# Side-chain changes in a minibinder against a Bacillota response regulator

The target is a response regulator from Bacillota, possibly just one domain of it.

Target sequence: MKKILLVDDEQSFLQNLDMALSKYFEIYAATGVREAIDILKQNVIDLICSDLYMRDGTGVDLLQEVKKNHRNIPFILLSGIEYNWDIKMAEHYGAIFIPKGEFDLIKQIVTIADL

Starting binder: SVRPLTREEFDREFAELLRLRDENARARGGRVSAEERARVPDQYRAFRRHNEEDPAGFRALLEELKNQ

Modelled complex:
């Protein structure tokens, strides 16, 4: 079973996403950039799905760190608020951006993981 | 190969992006929201890192953003 790291500082969203994905993935969860990096140091993670704005940094901060140290992990950025600069920056680092309100969010995540 | 922009060059380019964003918002009859402006420090930091780690990619990003 593939291992997904979920990163979001909103606990209720994190729990809902965990519940929806747990039949497809072994779930690792972090509430911020620092915790996410610690998990990546200690575990082999197959897919990262991160919120864009968090209290201790951004999903782009995490993306830049992952691309520097953990090449080839697929990276999904979620956001409820979409700014063009963040989207384009993420795309230049090879990340996939999905709005949090997408009706097929779970299906898209599962599809990307089969890469 | 492509060198990183210097701090002075980077700050000039970033300021130009901010001006263009403001101009585009005004052209549409609006303005950049306070929430979007509050994201500038995070965006500046990420762009600085991009310039240092992948200067050619950052120059491509700058060109893309200037042409929007």
């Amino acid at each position: 079973m593939k291992k997904i790291l979920l990163v979001d500082d909103e606990q209720s969203f994190l729990q809902n996403l965990d519940m929806a994905l747990s039949k497809y993935f072994e779930i690792y969860a972090a509430t911020g950039v620092r915790e996410a990096i610690d998990i990546l140091k200690q575990n082999v993670i197959d897919l990262i799905c991160s919120d864009l704005y968090m209290r201790d940094g951004t999903g782009v901060d995490l993306l830049q760190e992952v691309k520097k140290n953990h090449r080839n992990i697929p990276f999904i950025l979620l956001s409820g608020i979409e700014y063009n600069w963040d989207i384009k920056m993420a795309e230049h680092y090879g990340a996939i951006f999905i709005p949090k309100g997408e009706f097929d969010l779970i299906k898209q995540i599962v599809t990307i993981a089969d890469l | 190969s492509v060198r990183p922009l210097t701090r002075e060059e980077f700050d000039r380019e970033f300021a130009e992006l901010l001006r263009l964003r403001d101009e585009n918002a005004r052209a549409r009859g609006g303005r950049v929201s306070a929430e979007e402006r509050a994201r500038v420090p995070d965006q500046y930091r990420a762009f600085r890192r991009h310039n240092e780690e992948d200067p050619a990619g950052f120059r491509a990003l700058l060109e893309e953003l200037k042409n929007q």

All structures and effects described here are predictions from a structural model, and none has been verified by measurement.

## E36D/L65K

In the starting binder, E36 in helix 2 rested against the target's Y83, and L65 in helix 3 against the target's W85 and K88. After E36D/L65K, the predicted interface was much less stable, so the starting design remained the incumbent.

The model could not place this variant reliably, leaving no new contacts to interpret. A lysine beside the target's K88 could have been repelled, but shortening binder position 36 may also have mattered.

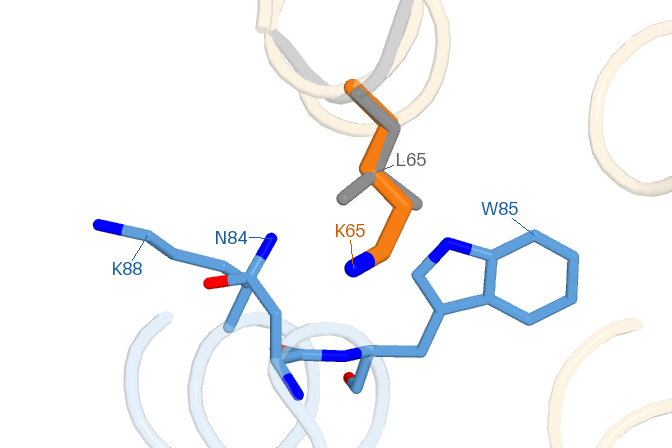
L65K overlaid on the earlier pose near target N84, W85 and K88, with the old side chain gray, the new one orange and target residues blue. These views use one predicted model apiece and draw its polar contacts as dashes; a bond that most other predictions lack is treated as absent in the text.

## E53Y

The binder's E53, in helix 2, only grazed the target's Q64, K68 and Y93. Of the incumbent and the E53Y variant, the better predicted binder was the incumbent, by a wide margin.

The new tyrosine lay against target Y93, and binder R49 gained polar contacts with target D61 and Q64. Farther along the helix, however, binder E36 and R39 left target Y83, and binder D42 left target T58. Accommodating the ring may have shifted the whole helix.

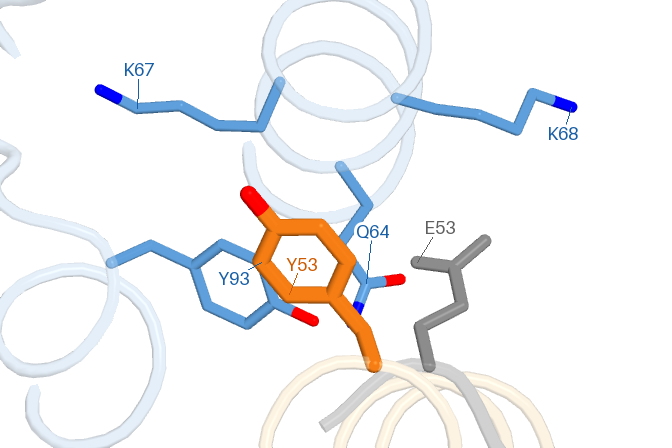
E53Y with target Q64, K67, K68 and Y93.

## H50F

The binder's H50, in helix 2, sat against the target's M89, H92 and Y93. H50F was predicted to be beneficial for binding, and this variant became the incumbent.

Phenylalanine kept the same neighbors. Binder E53 gained a hydrogen bond to target Y93, while binder Q43 lost its packing on target W85. A patch made of methionine and aromatic rings probably suited a nonpolar ring better than the similarly sized but polar histidine.

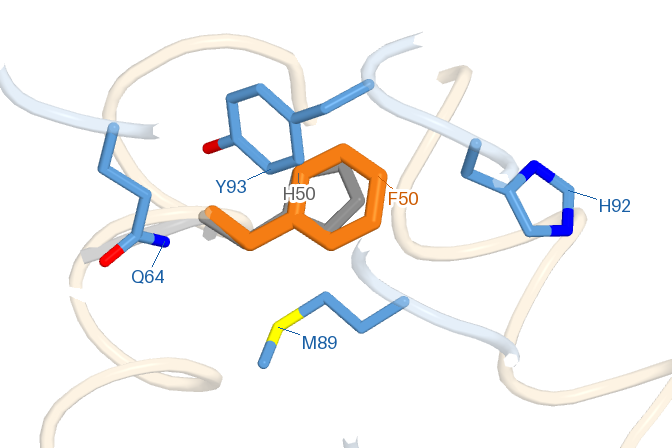
H50F with target Q64, M89, H92 and Y93.

## A46P

The binder's A46, in helix 2, touched target M89 and made a backbone hydrogen bond to target Q64. A46P likely made the binder neither tighter nor looser, and it was not kept.

Proline preserved the backbone bond and packed against target V60 instead of M89. Binder Q43 regained target W85, while binder E64 lost a hydrogen bond to target H92. Proline often strains a helix, but any such cost here seems to have been small or offset.

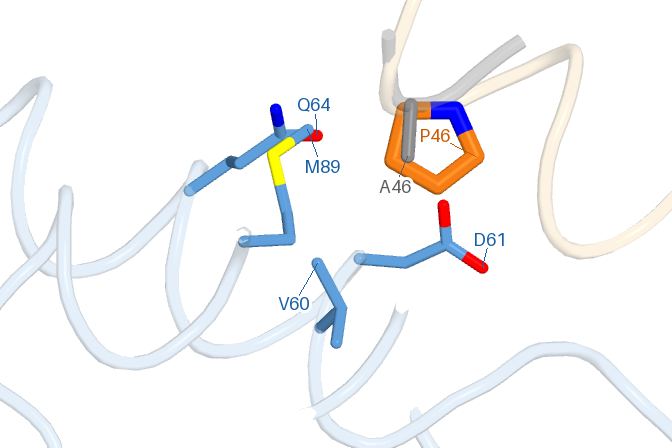
A46P with target V60, D61, Q64 and M89.

## A46K

The same binder alanine, next to target M89 and Q64, was then changed to lysine. With A46K, the model predicted essentially no change in binding, so the incumbent stayed.

Lysine kept the backbone bond, lay along target V60, D61 and M89, and formed a salt bridge with D61. Meanwhile, binder R45 lost its own bridge to that aspartate, and binder D42 and E64 came near like charges at target D61 and E91, respectively. The new ion pair probably just replaced an existing one.

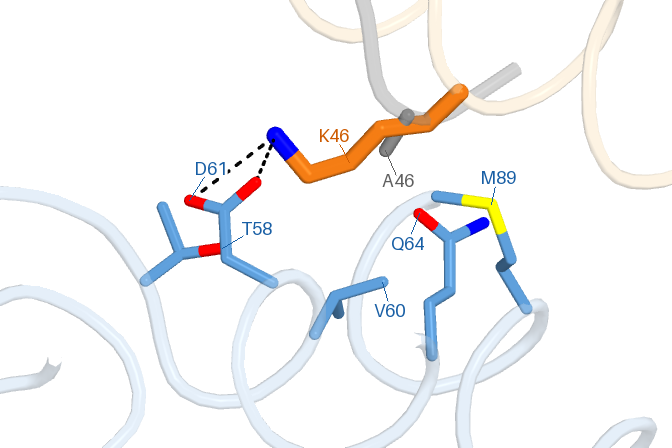
A46K with target T58, V60, D61, Q64 and M89.

## F14M/L17I

Binder F14 and L17, both in helix 1, packed against the target's W85. The modelled interface after F14M/L17I was less stable, and the pair was dropped.

Isoleucine still reached the tryptophan, but methionine hardly did, and binder L65 lost contact with target K88. Poorer coverage of the large indole ring is a plausible explanation, though the cost could not be assigned to either change alone.

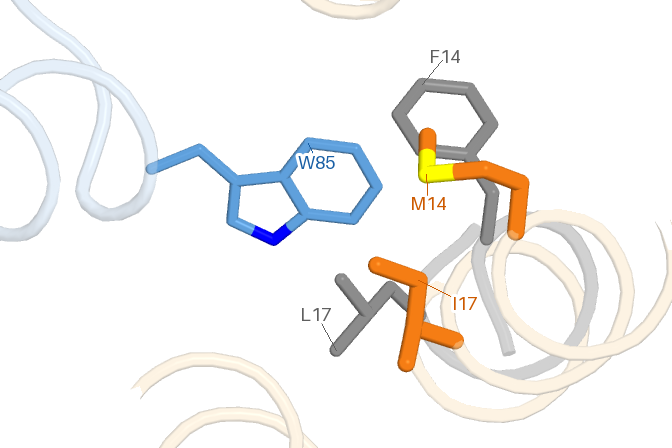
F14M/L17I with target W85.

## L17Y/L65A

Binder L17 and L65 met target W85 from helices 1 and 3, and L65 also touched target K88. Between the incumbent and L17Y/L65A, the prediction strongly favored the incumbent.

Both new residues still touched W85, but binder F14, L18 and R21 all lost it. A new hydrogen bond from binder D54 to target H92 did not make up the difference. Enlarging one wall of the tryptophan's pocket while trimming another probably displaced the ring from much of helix 1.

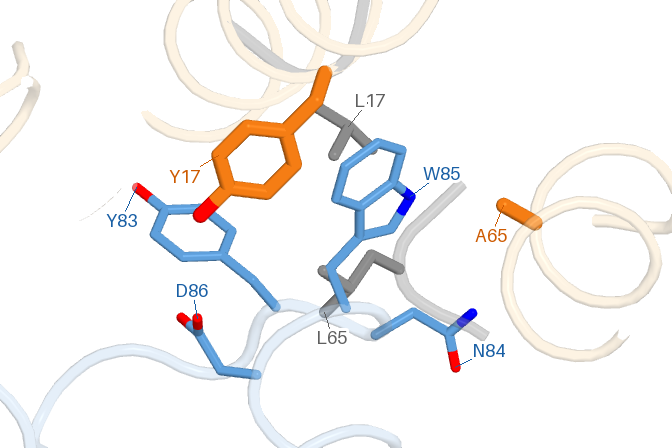
L17Y/L65A with target Y83, N84, W85 and D86, the old binder overlaid on the new pose.

## R45N/F50W

In binder helix 2, R45 formed a salt bridge with target D61, and F50 lay against target M89, H92 and Y93. R45N/F50W was likely very detrimental to binding and was discarded.

No dependable pose emerged. Asparagine could not supply the charge for the bridge, and tryptophan may have been too large for the phenylalanine's site. Either or both could have been responsible.

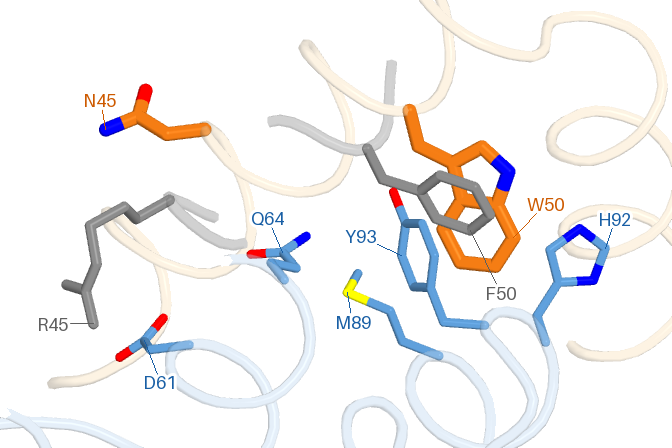
R45N/F50W with target D61, Q64, M89, H92 and Y93.

## L17V/A46Y

Binder L17 touched target W85, while binder A46 sat by target M89 with its backbone bonded to target Q64. L17V/A46Y likely made a much looser binder, leaving the incumbent in place.

Tyrosine kept the backbone bond, packed against target T58, V60 and M89, and hydrogen-bonded to T58. Binder R39 also gained a salt bridge to target D86. Valine still touched target W85 and binder Q43 regained it, although binder F14 lost it. These contacts did not readily explain so large a drop.

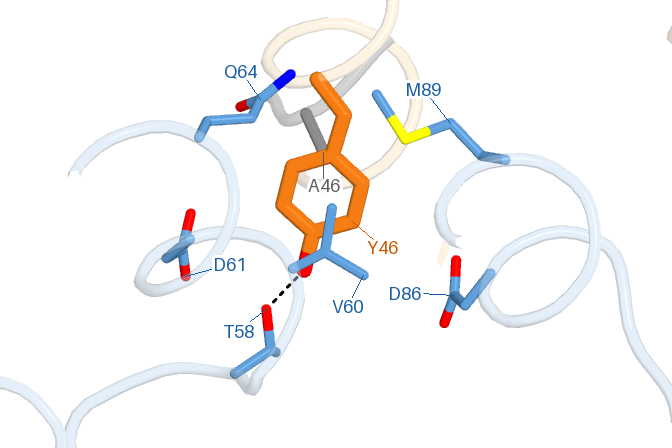
A46Y with target T58, V60, D61, Q64, D86 and M89.

## L18Y/F50K

Binder L18, in helix 1, packed against target W85, and binder F50 against target M89, H92 and Y93. Adopting L18Y/F50K brought a large predicted loss of binding, so neither change went forward.

The model found no trustworthy arrangement for the complex. Tyrosine may have crowded the tryptophan, and lysine would have put a charge on the patch that had favored phenylalanine over histidine. Their separate effects remained unknown.

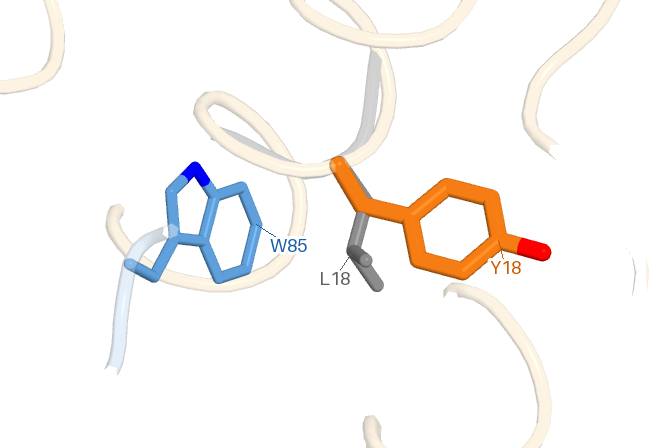
L18Y beside target W85, with the variant overlaid on the earlier pose.

## R45Y

Binder R45, the salt-bridge partner of target D61, was next changed by itself. After R45Y, the interface was plausibly less stable, and the arginine was retained.

Tyrosine made no persistent contact with the target. This suggested that a positive charge near D61 was useful. With A46K, the lysine had taken over the bridge at no predicted cost, whereas here nothing replaced it.

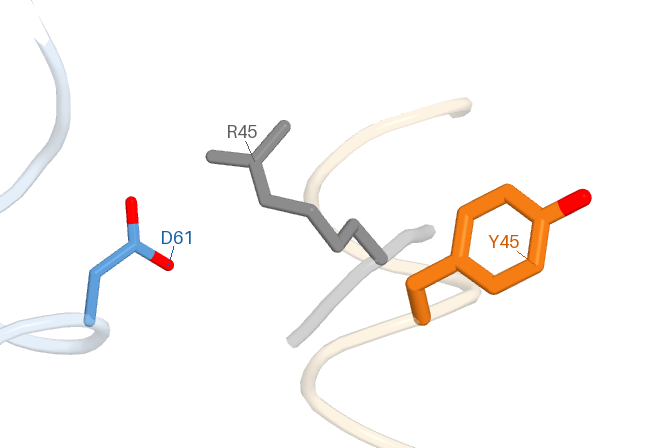
R45Y with target D61.

## A46I/F47L

In binder helix 2, A46 contacted target Q64 and M89, and F47 packed against both W85 and M89 of the target. The incumbent was predicted to bind far better than the A46I/F47L variant, and it stayed.

Isoleucine touched target V60 and M89, but the backbone bond to Q64 disappeared. Leucine kept M89 without reaching W85, and binder F50 lost M89. Although binder Q43 regained W85, a branched residue beside a smaller replacement for the ring probably disturbed the center of the interface.

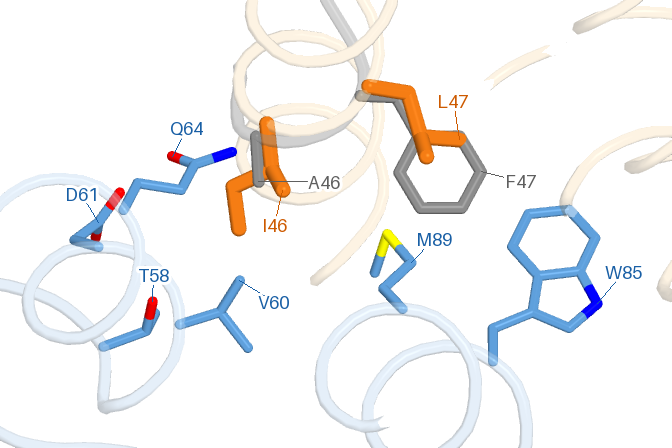
A46I/F47L with target T58, V60, D61, Q64, W85 and M89.

## N24R/E53D

Binder N24, in helix 1, had no lasting target contact, and binder E53 hydrogen-bonded to target Y93. N24R/E53D was likely beneficial for binding, and both changes joined H50F in the incumbent.

Aspartate kept the hydrogen bond and also packed against Y93, while binder L65 lost target K88. The arginine made no lasting contact either. A short acid may have fitted beside Y93 more neatly than glutamate or the bulky tyrosine tried earlier, but an indirect contribution from N24R could not be excluded.

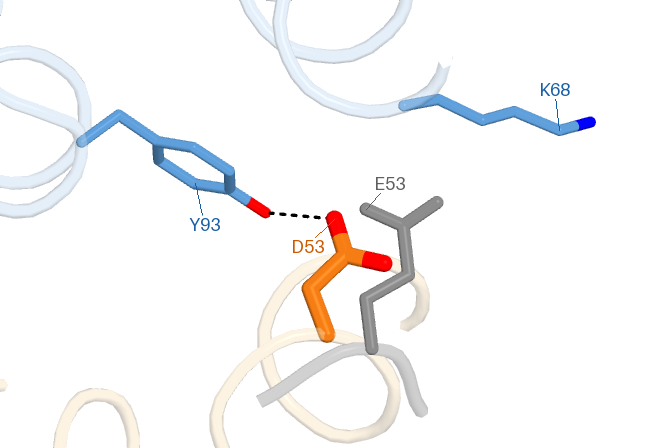
E53D with target K68 and Y93.

## Q43R/A46N/A60E

In binder helix 2, Q43 touched and hydrogen-bonded to target D86, and A46 contacted target Q64 and M89. Binder A60, in helix 3, only brushed target H92. Q43R/A46N/A60E likely made a tighter binder, and all three changes were carried forward.

Arginine lay against target W85 and formed a salt bridge with D86. Asparagine hydrogen-bonded to target T58, D61 and Q64, packed against V60 and M89, and kept the backbone bond. Glutamate reached target H92. Elsewhere, binder L65 regained target K88 and binder F14 lost target W85.

Arginine can cover an aromatic ring while pairing with an acid, and asparagine's compact amide can both donate and accept hydrogen bonds. Both seemed well matched to their surroundings, but no single change could be credited.

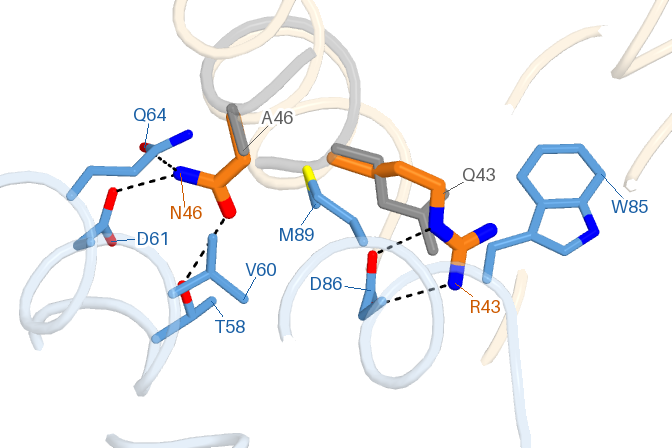
Q43R and A46N with target T58, V60, D61, Q64, W85, D86 and M89.

## E64Q

Binder E64, in helix 3, packed against and formed a salt bridge with target K88, and hydrogen-bonded to target H92. With E64Q, predicted binding was about the same, so the glutamate stayed.

The new glutamine kept the bond to H92 but lost K88 altogether. That salt bridge apparently contributed little, as is common for ion pairs that compete with water.

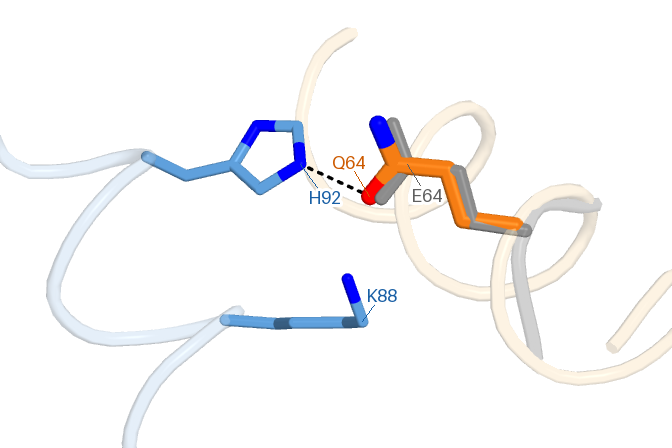
E64Q with target K88 and H92.

## R43Q/N46K

Binder R43 engaged target W85 and D86, and binder N46 hydrogen-bonded to target T58, D61 and Q64 while touching V60 and M89. The modelled interface after R43Q/N46K was much less stable, and the incumbent was kept.

Glutamine still touched W85 and D86, but a hydrogen bond replaced the salt bridge. Lysine paired with D61 and kept the backbone bond, yet gave up asparagine's side-chain hydrogen bonds. Binder D42 left target T58 and sat near the like-charged D61. Binder F14 regained W85, but binder D53 lost its packing on Y93.

Lysine had earlier only matched alanine here, so the drop suggested that binder R43, N46 or both had been valuable, without separating them.

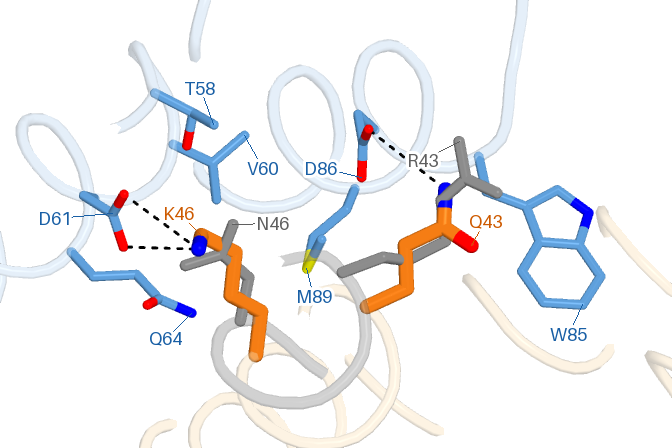
R43Q/N46K with target T58, V60, D61, Q64, W85, D86 and M89.

## R39V

Binder R39, in helix 2, rested on Y53 in a target loop. Neither the incumbent nor the R39V variant was the clearly better predicted binder, and the change was not adopted.

Valine packed against target Y53 and Y83, and binder D42 also reached Y53. In helix 3, binder L61 and E64 lost target H92, and binder L65 lost target K88. Gains on one side may have balanced losses on the other.

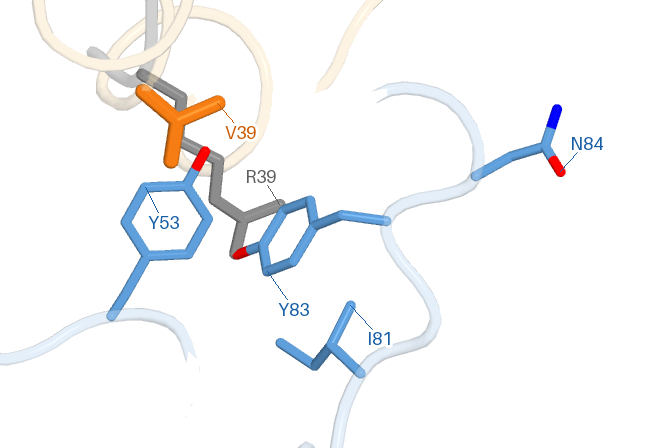
R39V with target Y53, I81, Y83 and N84.

## The final design and what the target wants

The best design carried N24R/Q43R/A46N/H50F/E53D/A60E. It was predicted to bind far better than the starting design, with a confidently modelled interface.

Final binder: SVRPLTREEFDREFAELLRLRDERARARGGRVSAEERARVPDRYRNFRRFNEDDPAGFRELLEELKNQ

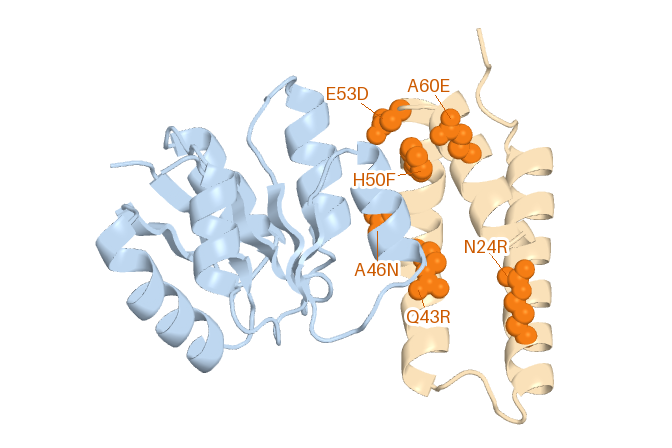
The final complex, with the target pale blue, the binder pale orange and side chains that differ from the start as orange spheres.

The predictions favored enclosing target W85 with binder L17, L18, F47 and L65, along with the long side chains of R21 and R43. On the target's M89, H92 and Y93 patch, they favored phenylalanine at binder position 50, the only improvement isolated by a single change. Binder F47 and L61 also covered M89.

Around this core, they favored matched polar residues on the binder: arginine at 45 for target D61, arginine at 43 for target D86, asparagine at 46 for target T58, D61 and Q64, and aspartate at 53 for target Y93. The last three, like binder R24 and E60, were supported only in combination. Binder positions 39 and 64 tolerated valine and glutamine, respectively.

The predictions argued against tyrosine at binder positions 45 and 53. On evidence from paired changes, they also disfavored reshaping the binder's nonpolar lining around target W85, putting tryptophan or lysine at binder position 50, and putting tyrosine or isoleucine at binder position 46.